# Fitting a nanobody to a bacterial anti-sigma factor antagonist

On a bacterial anti-sigma factor antagonist, helices and adjoining loops form a surface that mixes small polar residues, hydrophobic side chains and exposed charges. A 117-residue nanobody is modelled covering this surface. All structures and effects on binding described here are computational predictions, not measurements.

Target sequence: MDIQIEYRTPYMVVYLSGEVDLHSSPSAREVILDCMKKKMPLLVDLSGVSYMDSSGVASLVEGYQAARKQSLDFALVAVAQSAMNVLKLARLDKVFPIHASLDDVV

Starting nanobody: EVQLVESGGGLVQPGGSLTLSCAASGFTFRNNFVAWYRQAPGKKRELVAYIYDGGEIDYMKSVKGRFTISRDNAKNSVYLQMNSLRAEDTAVYYCAALDLGEALFYWGQGTLVTVSS

This is the structural model for those sequences.
């Protein structure tokens, strides 16, 4: 799994690509929470995600909860079908703000 | 209010076994994500094992074959059976749970496991 970070005013953008599973989700979790510690609104781009399991979903929820506690925006962008399927099974597709592309937000 | 309470930690010799327990109040483990995390001094908190939605289970590589997570829905409890313990397993172990309906992640206070001669 690869993580890329980009600043697009006013958002920090985190790009996740590859498999977000039990092995890789701790790295995704760390990056997301570090952004929340910097008190910046966050967009997580999931366009490159080829696989996501329950641990990946849990990492996203933890970031969402951290953002809400600080009144920071948190949204998902360009959610690949593999990740969208897991979100729908968990009924979180109605909970997370989800945008089709980064251009819809920035 | 949701509370997760861990127990069963302690001092154990290398090669020994411990069983950790996590009891929930104000929250039902059935059909939710429940996990054990651990944090050693000076290290990042890491996901050890999880159980989800009727039986999906996975383990970090270093504990696979030695640790077993299980859930008792009748007692509203989750367990981590730890066998063949090693010094590197020394950490504070945390029970964690995700309430899917509320999109809320909960943590217990932790229980210390020390593996030492």

Numbering is sequential along each chain, with no antibody scheme applied. In the starting model, the binder's CDR1 and CDR2 loops gather around target L22, D53, S54 and S55, while CDR3 lies along the target helix from A58 to Q65. Each candidate makes one substitution in the binder and is compared with the current lead, the best design so far.

## G55S

Binder G55, in CDR2, has no stable contact with the target. If G55S is applied, predicted binding goes up sharply, and this candidate becomes the current lead.

Serine makes no stable contact either. Elsewhere, binder L47 gains packing against target P26, binder Y50 shifts its packing from target S54 to D53, and binder A103 leaves target Y64. These shifts do not clearly explain the gain, although replacing a flexible glycine may steady the loop.

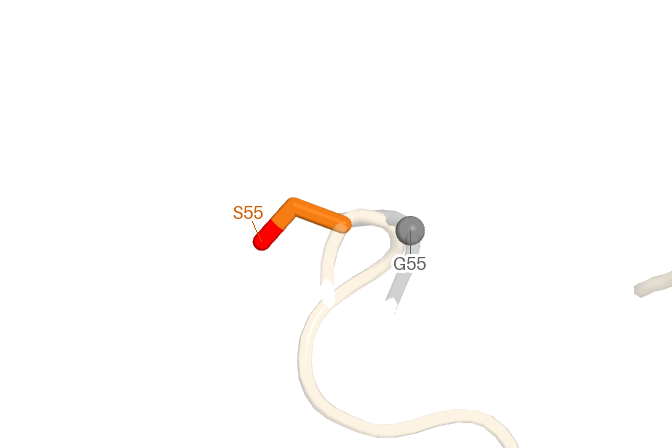
G55S, with the old residue in gray and the new in orange; target residues, blue in close-ups, are too distant to be drawn here. Each close-up shows one of several predicted models, with close polar atoms joined by dashes; the discussion ignores those that don't recur across predictions.

## F33I

Binder F33, in CDR1, rests against target S54, S55 and A58. For F33I, the computed verdict is a greatly impaired binder, and the lead is unchanged.

The candidate cannot be placed reliably on the target. A flat ring probably covers these small residues better than branched isoleucine can.

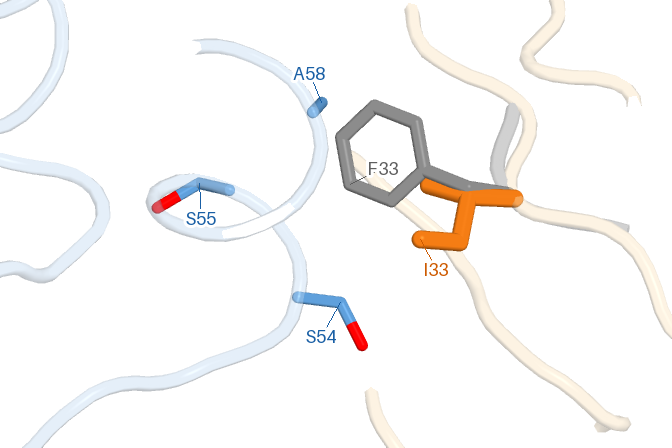
F33I with target S54, S55 and A58.

## L100T

Binder L100, in CDR3, only grazes target A90 and L92. The prediction for L100T is a large loss of binding, so leucine stays.

Threonine grazes the same pair, while binder A103 regains target Y64 and binder L47 loses target P26. A polar group may suit this hydrophobic edge poorly, but the contacts do not account for so large an effect.

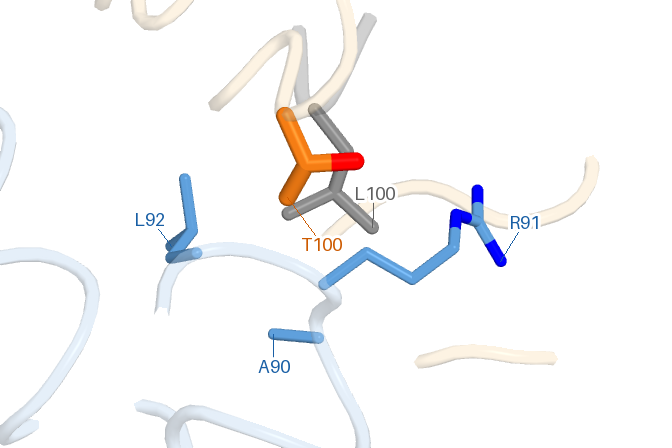
L100T with target A90, R91 and L92.

## Y52F

Binder Y52, in CDR2, lies against target S54. After Y52F, the binder is expected to hold the target more tightly than the current lead does, and the substitution is carried forward.

Phenylalanine keeps that contact and adds target A90. Removing the hydroxyl plausibly lets the ring settle against the alanine's methyl group.

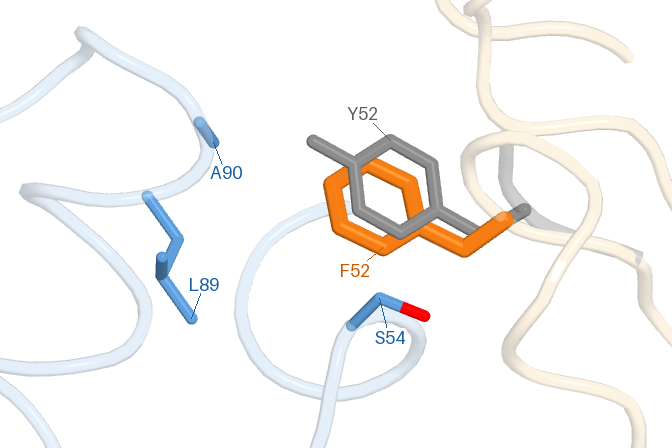
Y52F with target S54, L89 and A90.

## Y50L

Binder Y50, in CDR2, touches target L22, D53 and S55 and forms a hydrogen bond with D53. In the model, Y50L seems to strongly disfavor complex formation relative to the current lead, and it is set aside.

No dependable binding arrangement emerges. Leucine lacks both the ring and the hydroxyl, so it probably sacrifices packing along with the hydrogen bond.

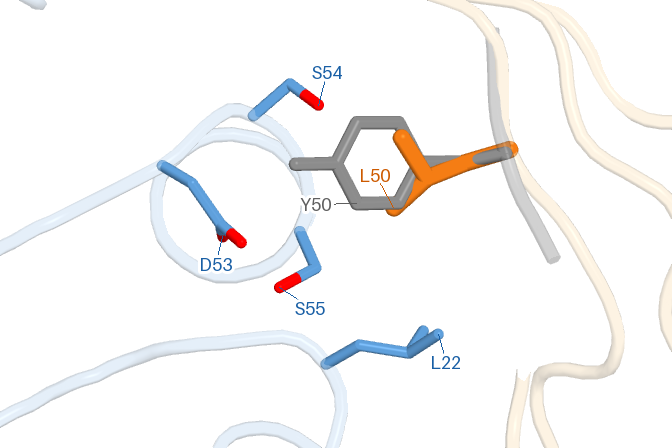
Y50L with target L22, D53, S54 and S55.

## E56R

Binder E56, in CDR2, hydrogen-bonds to the side chain and backbone of target S54, close to the like charge of target D53. If E56R is made, the nanobody is predicted to bind far worse, so the lead stands.

The model cannot settle how this candidate docks. Arginine could in principle pair with target D53, but its side chain cannot replace glutamate as a hydrogen-bond acceptor, which may matter more.

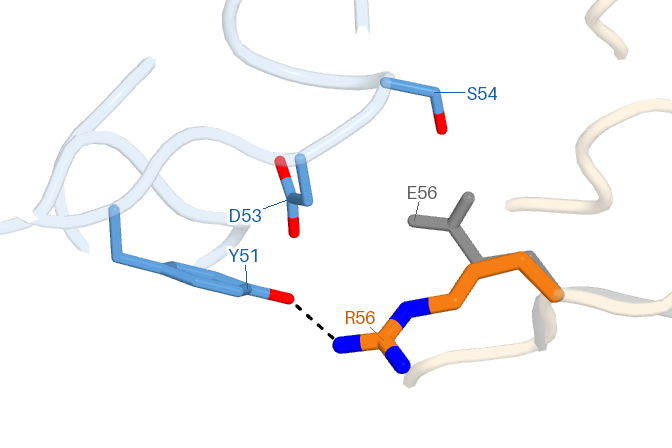
E56R with target Y51, D53 and S54.

## L98Y

Binder L98, in CDR3, sits against A58 and V61 on the target helix. The L98Y variant is predicted to be a severely impaired binder and is discarded.

Its position on the target is uncertain. Tyrosine is likely too long, or too polar at its tip, for this compact hydrophobic patch.

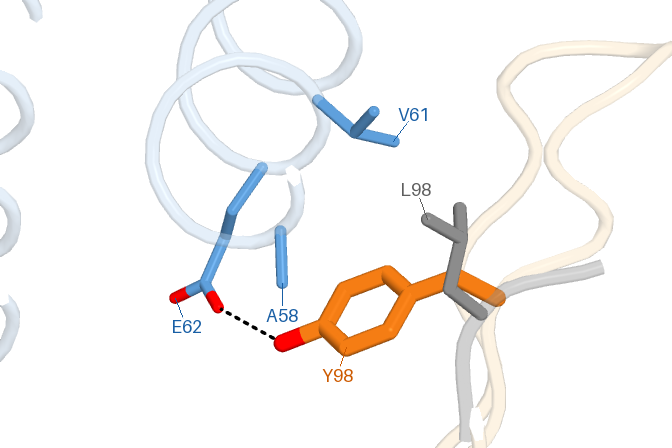
L98Y with target A58, V61 and E62.

## Y50R

Y50R puts a positive charge where the binder's tyrosine meets target L22 and S55 and bonds to target D53. The computed result is a large loss of binding, and tyrosine remains.

No trustworthy complex is obtained. Any attraction to the aspartate apparently fails to compensate for losing a rigid ring and its well-placed hydroxyl.

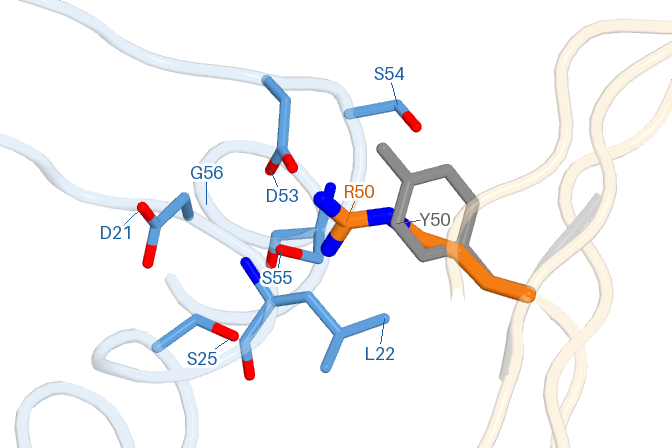
Y50R, superimposed on the earlier design's pose, with target residues including D21, L22, D53 and S55.

## E56T

E56T removes the binder's negative charge near target D53 and shortens the side chain that bonds to target S54. The modelled grip is far looser than the current lead's, and glutamate is retained.

The candidate has no well-defined placement. Threonine probably cannot reach the serine as glutamate does, outweighing any relief of charge repulsion.

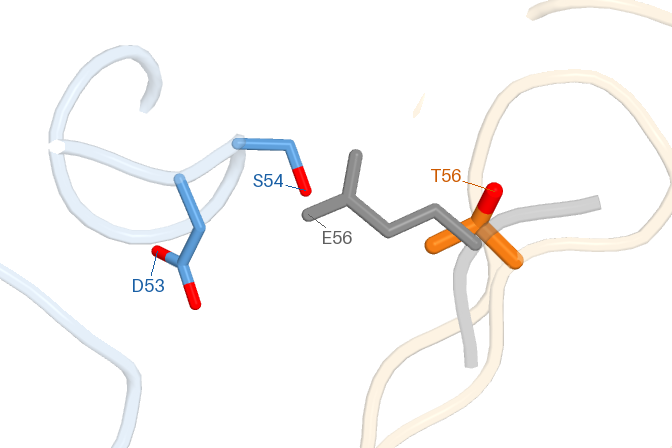
E56T with target D53 and S54.

## Y59M

Binder Y59, in CDR2, makes only glancing contact with target L22. Relative to the current lead, Y59M is predicted to make complex formation much less favorable, and it is not kept.

The model finds no reliable way to seat this binder. So faint a contact does not explain the result; the tyrosine may instead support the nanobody's own structure.

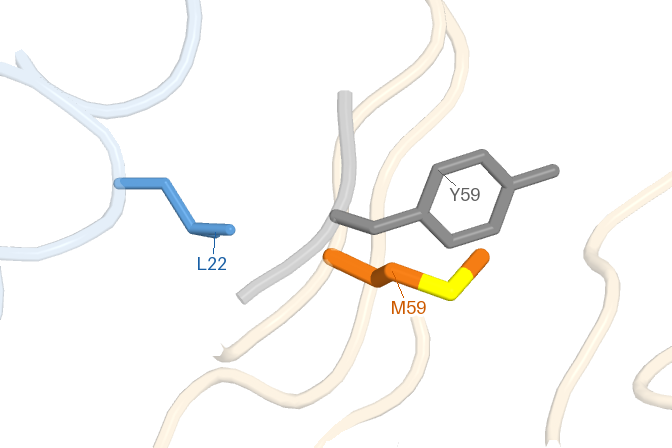
Y59M with target L22.

## F52L

Binder F52 contacts target S54 and A90. With F52L, the nanobody is expected to bind far worse, so phenylalanine stays.

Leucine merely brushes target S54 and loses A90. Since tyrosine and phenylalanine both pack here, the position seems to need the reach and flat face of a ring.

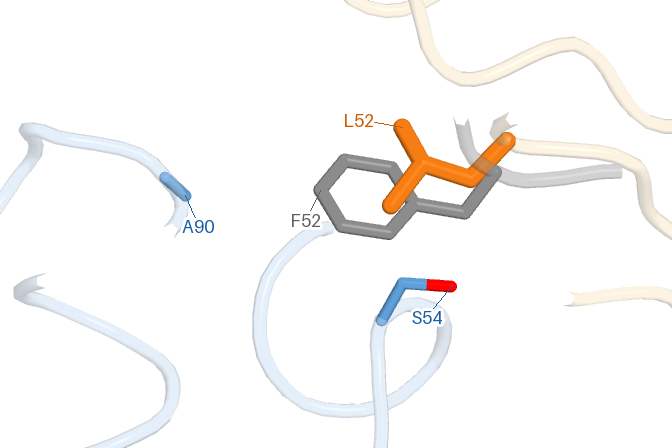
F52L with target S54 and A90.

## F105W

Binder F105, in CDR3, lies against target A58 and E62, and its backbone hydrogen-bonds to target Q65. If F105W is applied, predicted binding falls steeply, leaving the lead unchanged.

The resulting complex is too uncertain to interpret. The larger indole may crowd the helix and displace the backbone from its hydrogen bond.

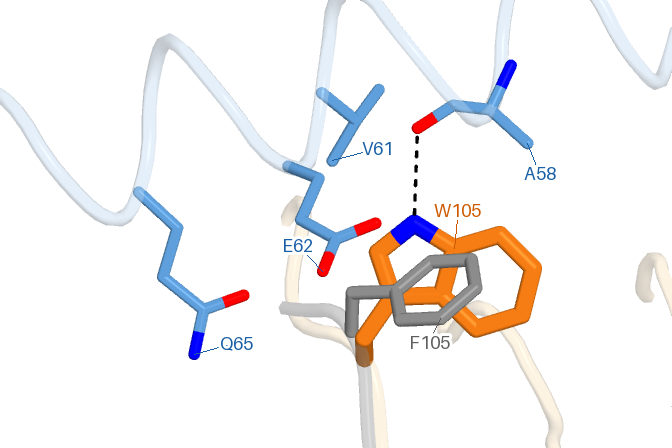
F105W with target A58, V61, E62 and Q65.

## L98I

L98I moves the branch point of the binder side chain that meets target A58 and V61. The computed verdict is a roughly equivalent binder, and the current lead keeps leucine.

Isoleucine preserves both contacts, while binder F52 picks up target L89 and binder A103 picks up target Y64, without evident benefit. Together with L98Y, this suggests that size and hydrophobicity matter more here than branching.

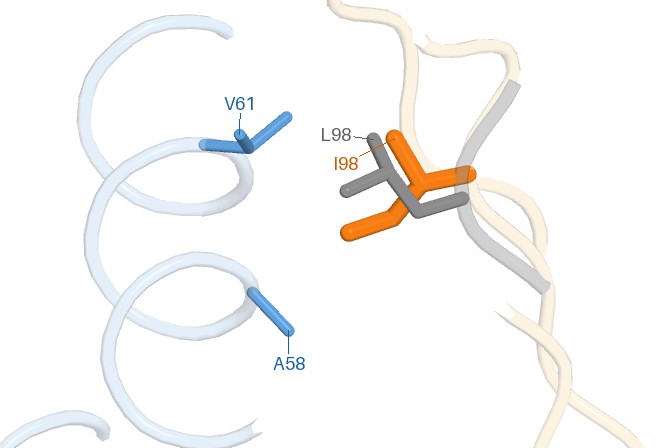
L98I with target A58 and V61.

## Y50H

Y50H places a smaller ring where the binder's tyrosine spans target L22, D53 and S55. The prediction is a loss of binding, and the candidate is dropped.

Histidine still touches target L22, but loses the D53 and S55 contacts and hydrogen-bonds to target S54 instead. The penalty is milder than with leucine or arginine, suggesting that a polar ring does part of tyrosine's job.

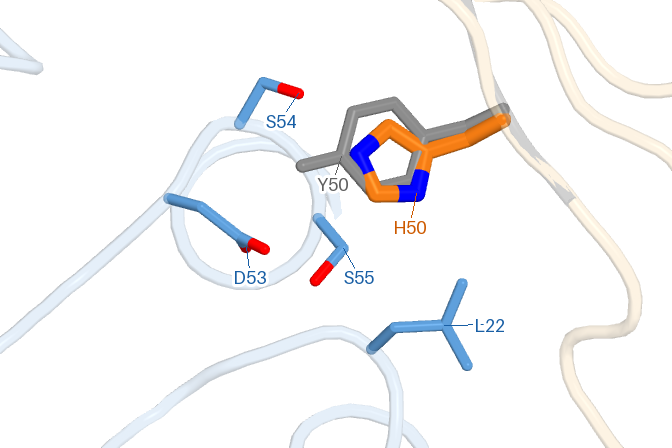
Y50H with target L22, D53, S54 and S55.

## L104W

Binder L104, in CDR3, leans on target Q65. After L104W, the binder is predicted to hold the target more tightly, and this candidate becomes the current lead.

Tryptophan keeps target Q65 and extends to R68 and K69, a helical turn farther along. Its broad ring likely suits the long hydrocarbon stems of these residues and may also interact with their positive charges.

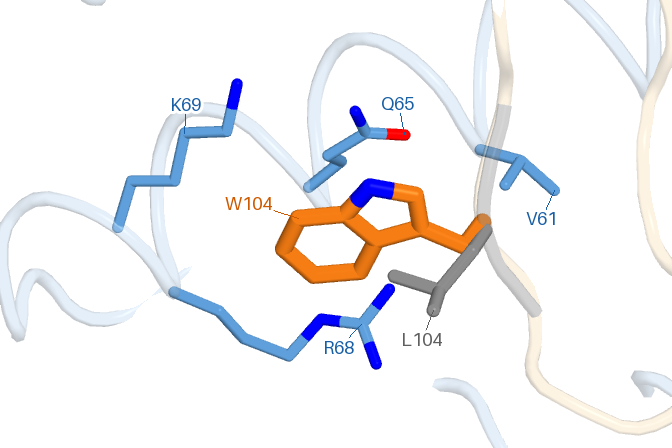
L104W with target V61, Q65, R68 and K69.

## F105L

F105L removes the binder ring that covers target A58 and E62. In the model, it seems to disfavor complex formation relative to the current lead, and it is not adopted.

Leucine retains target E62 and the backbone bond to target Q65, but both it and binder L98 lose target A58. New contacts from binder L100, E102 and A103 to target L92, R68 and Y64, respectively, apparently do not compensate. Phenylalanine seems to fit a space that leucine underfills and tryptophan overfills.

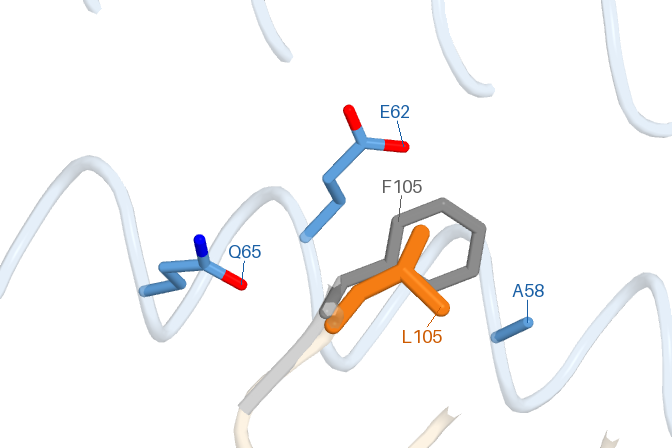
F105L with target A58, E62 and Q65.

## E56N

In the current lead, binder E56 still hydrogen-bonds to target S54 near target D53. If E56N is made, the nanobody is expected to bind much worse, so glutamate stays.

Asparagine hardly reaches the serine and loses the bond, although binder L100 gains target L92 and the backbone of binder E102 bonds to target R68. Arginine, threonine and asparagine all remove the like charge, yet all fare poorly, implying that glutamate's hydrogen bonding is worth the repulsion.

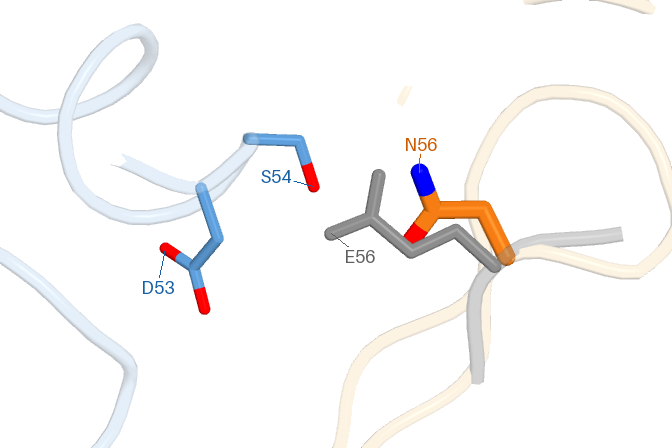
E56N with target D53 and S54.

## A103R

Binder A103, in CDR3, now hydrogen-bonds through its backbone to target R68. When A103R is applied, computed binding drops sharply, and alanine is retained.

Arginine contacts target V95 and binder L100 settles against target A90, but the backbone bond disappears. A long, positive side chain near target R68 may push the loop out of position.

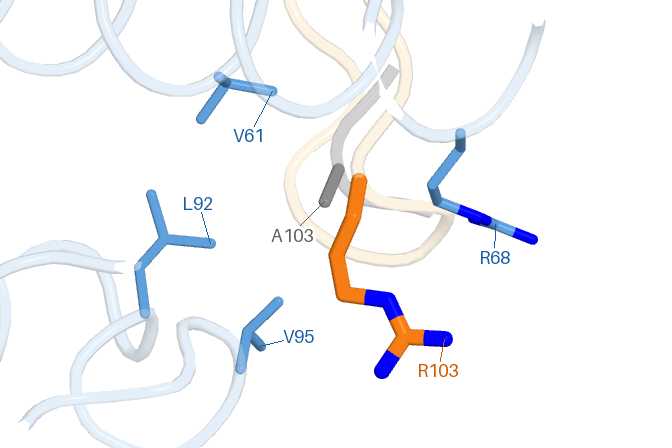
A103R with target V61, R68, L92 and V95.

## G55S, Y52F and L104W together

The best design overall carries these three substitutions. Its interface is modelled with confidence, and it is predicted to bind far better than the starting nanobody.

Final nanobody: EVQLVESGGGLVQPGGSLTLSCAASGFTFRNNFVAWYRQAPGKKRELVAYIFDGSEIDYMKSVKGRFTISRDNAKNSVYLQMNSLRAEDTAVYYCAALDLGEAWFYWGQGTLVTVSS

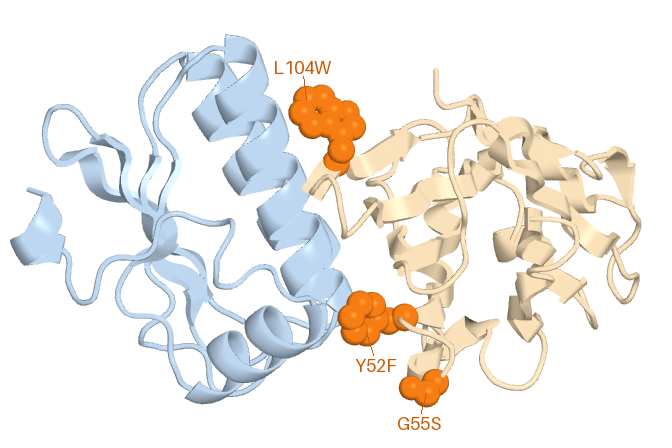
The final complex, with the target in pale blue, the binder in pale orange and the side chains that differ from the start as orange spheres.

## What this target wants from a binder

Around target D53 to S55, the predictions favor aromatic rings and well-placed hydrogen bonds: phenylalanine at binder positions 33 and 52, tyrosine at 50 to bond with target D53, and glutamate at 56 to reach target S54.

Along the target helix from A58 to K69, they favor matching size to the local surface: leucine or isoleucine at binder position 98, alanine at 103, tryptophan at 104 and phenylalanine at 105. Binder S55, Y59 and L100 are preferred despite little direct contact. The binder's framework also meets target E30 through a K44 salt bridge, target L22 through L47 and target E62 through W107, though these positions are untested.

The predictions argue against replacing the binder's rings with nonaromatic side chains, adding bulk at positions 98, 103 or 105, and giving up the hydrogen bond at 56 merely to remove a like charge.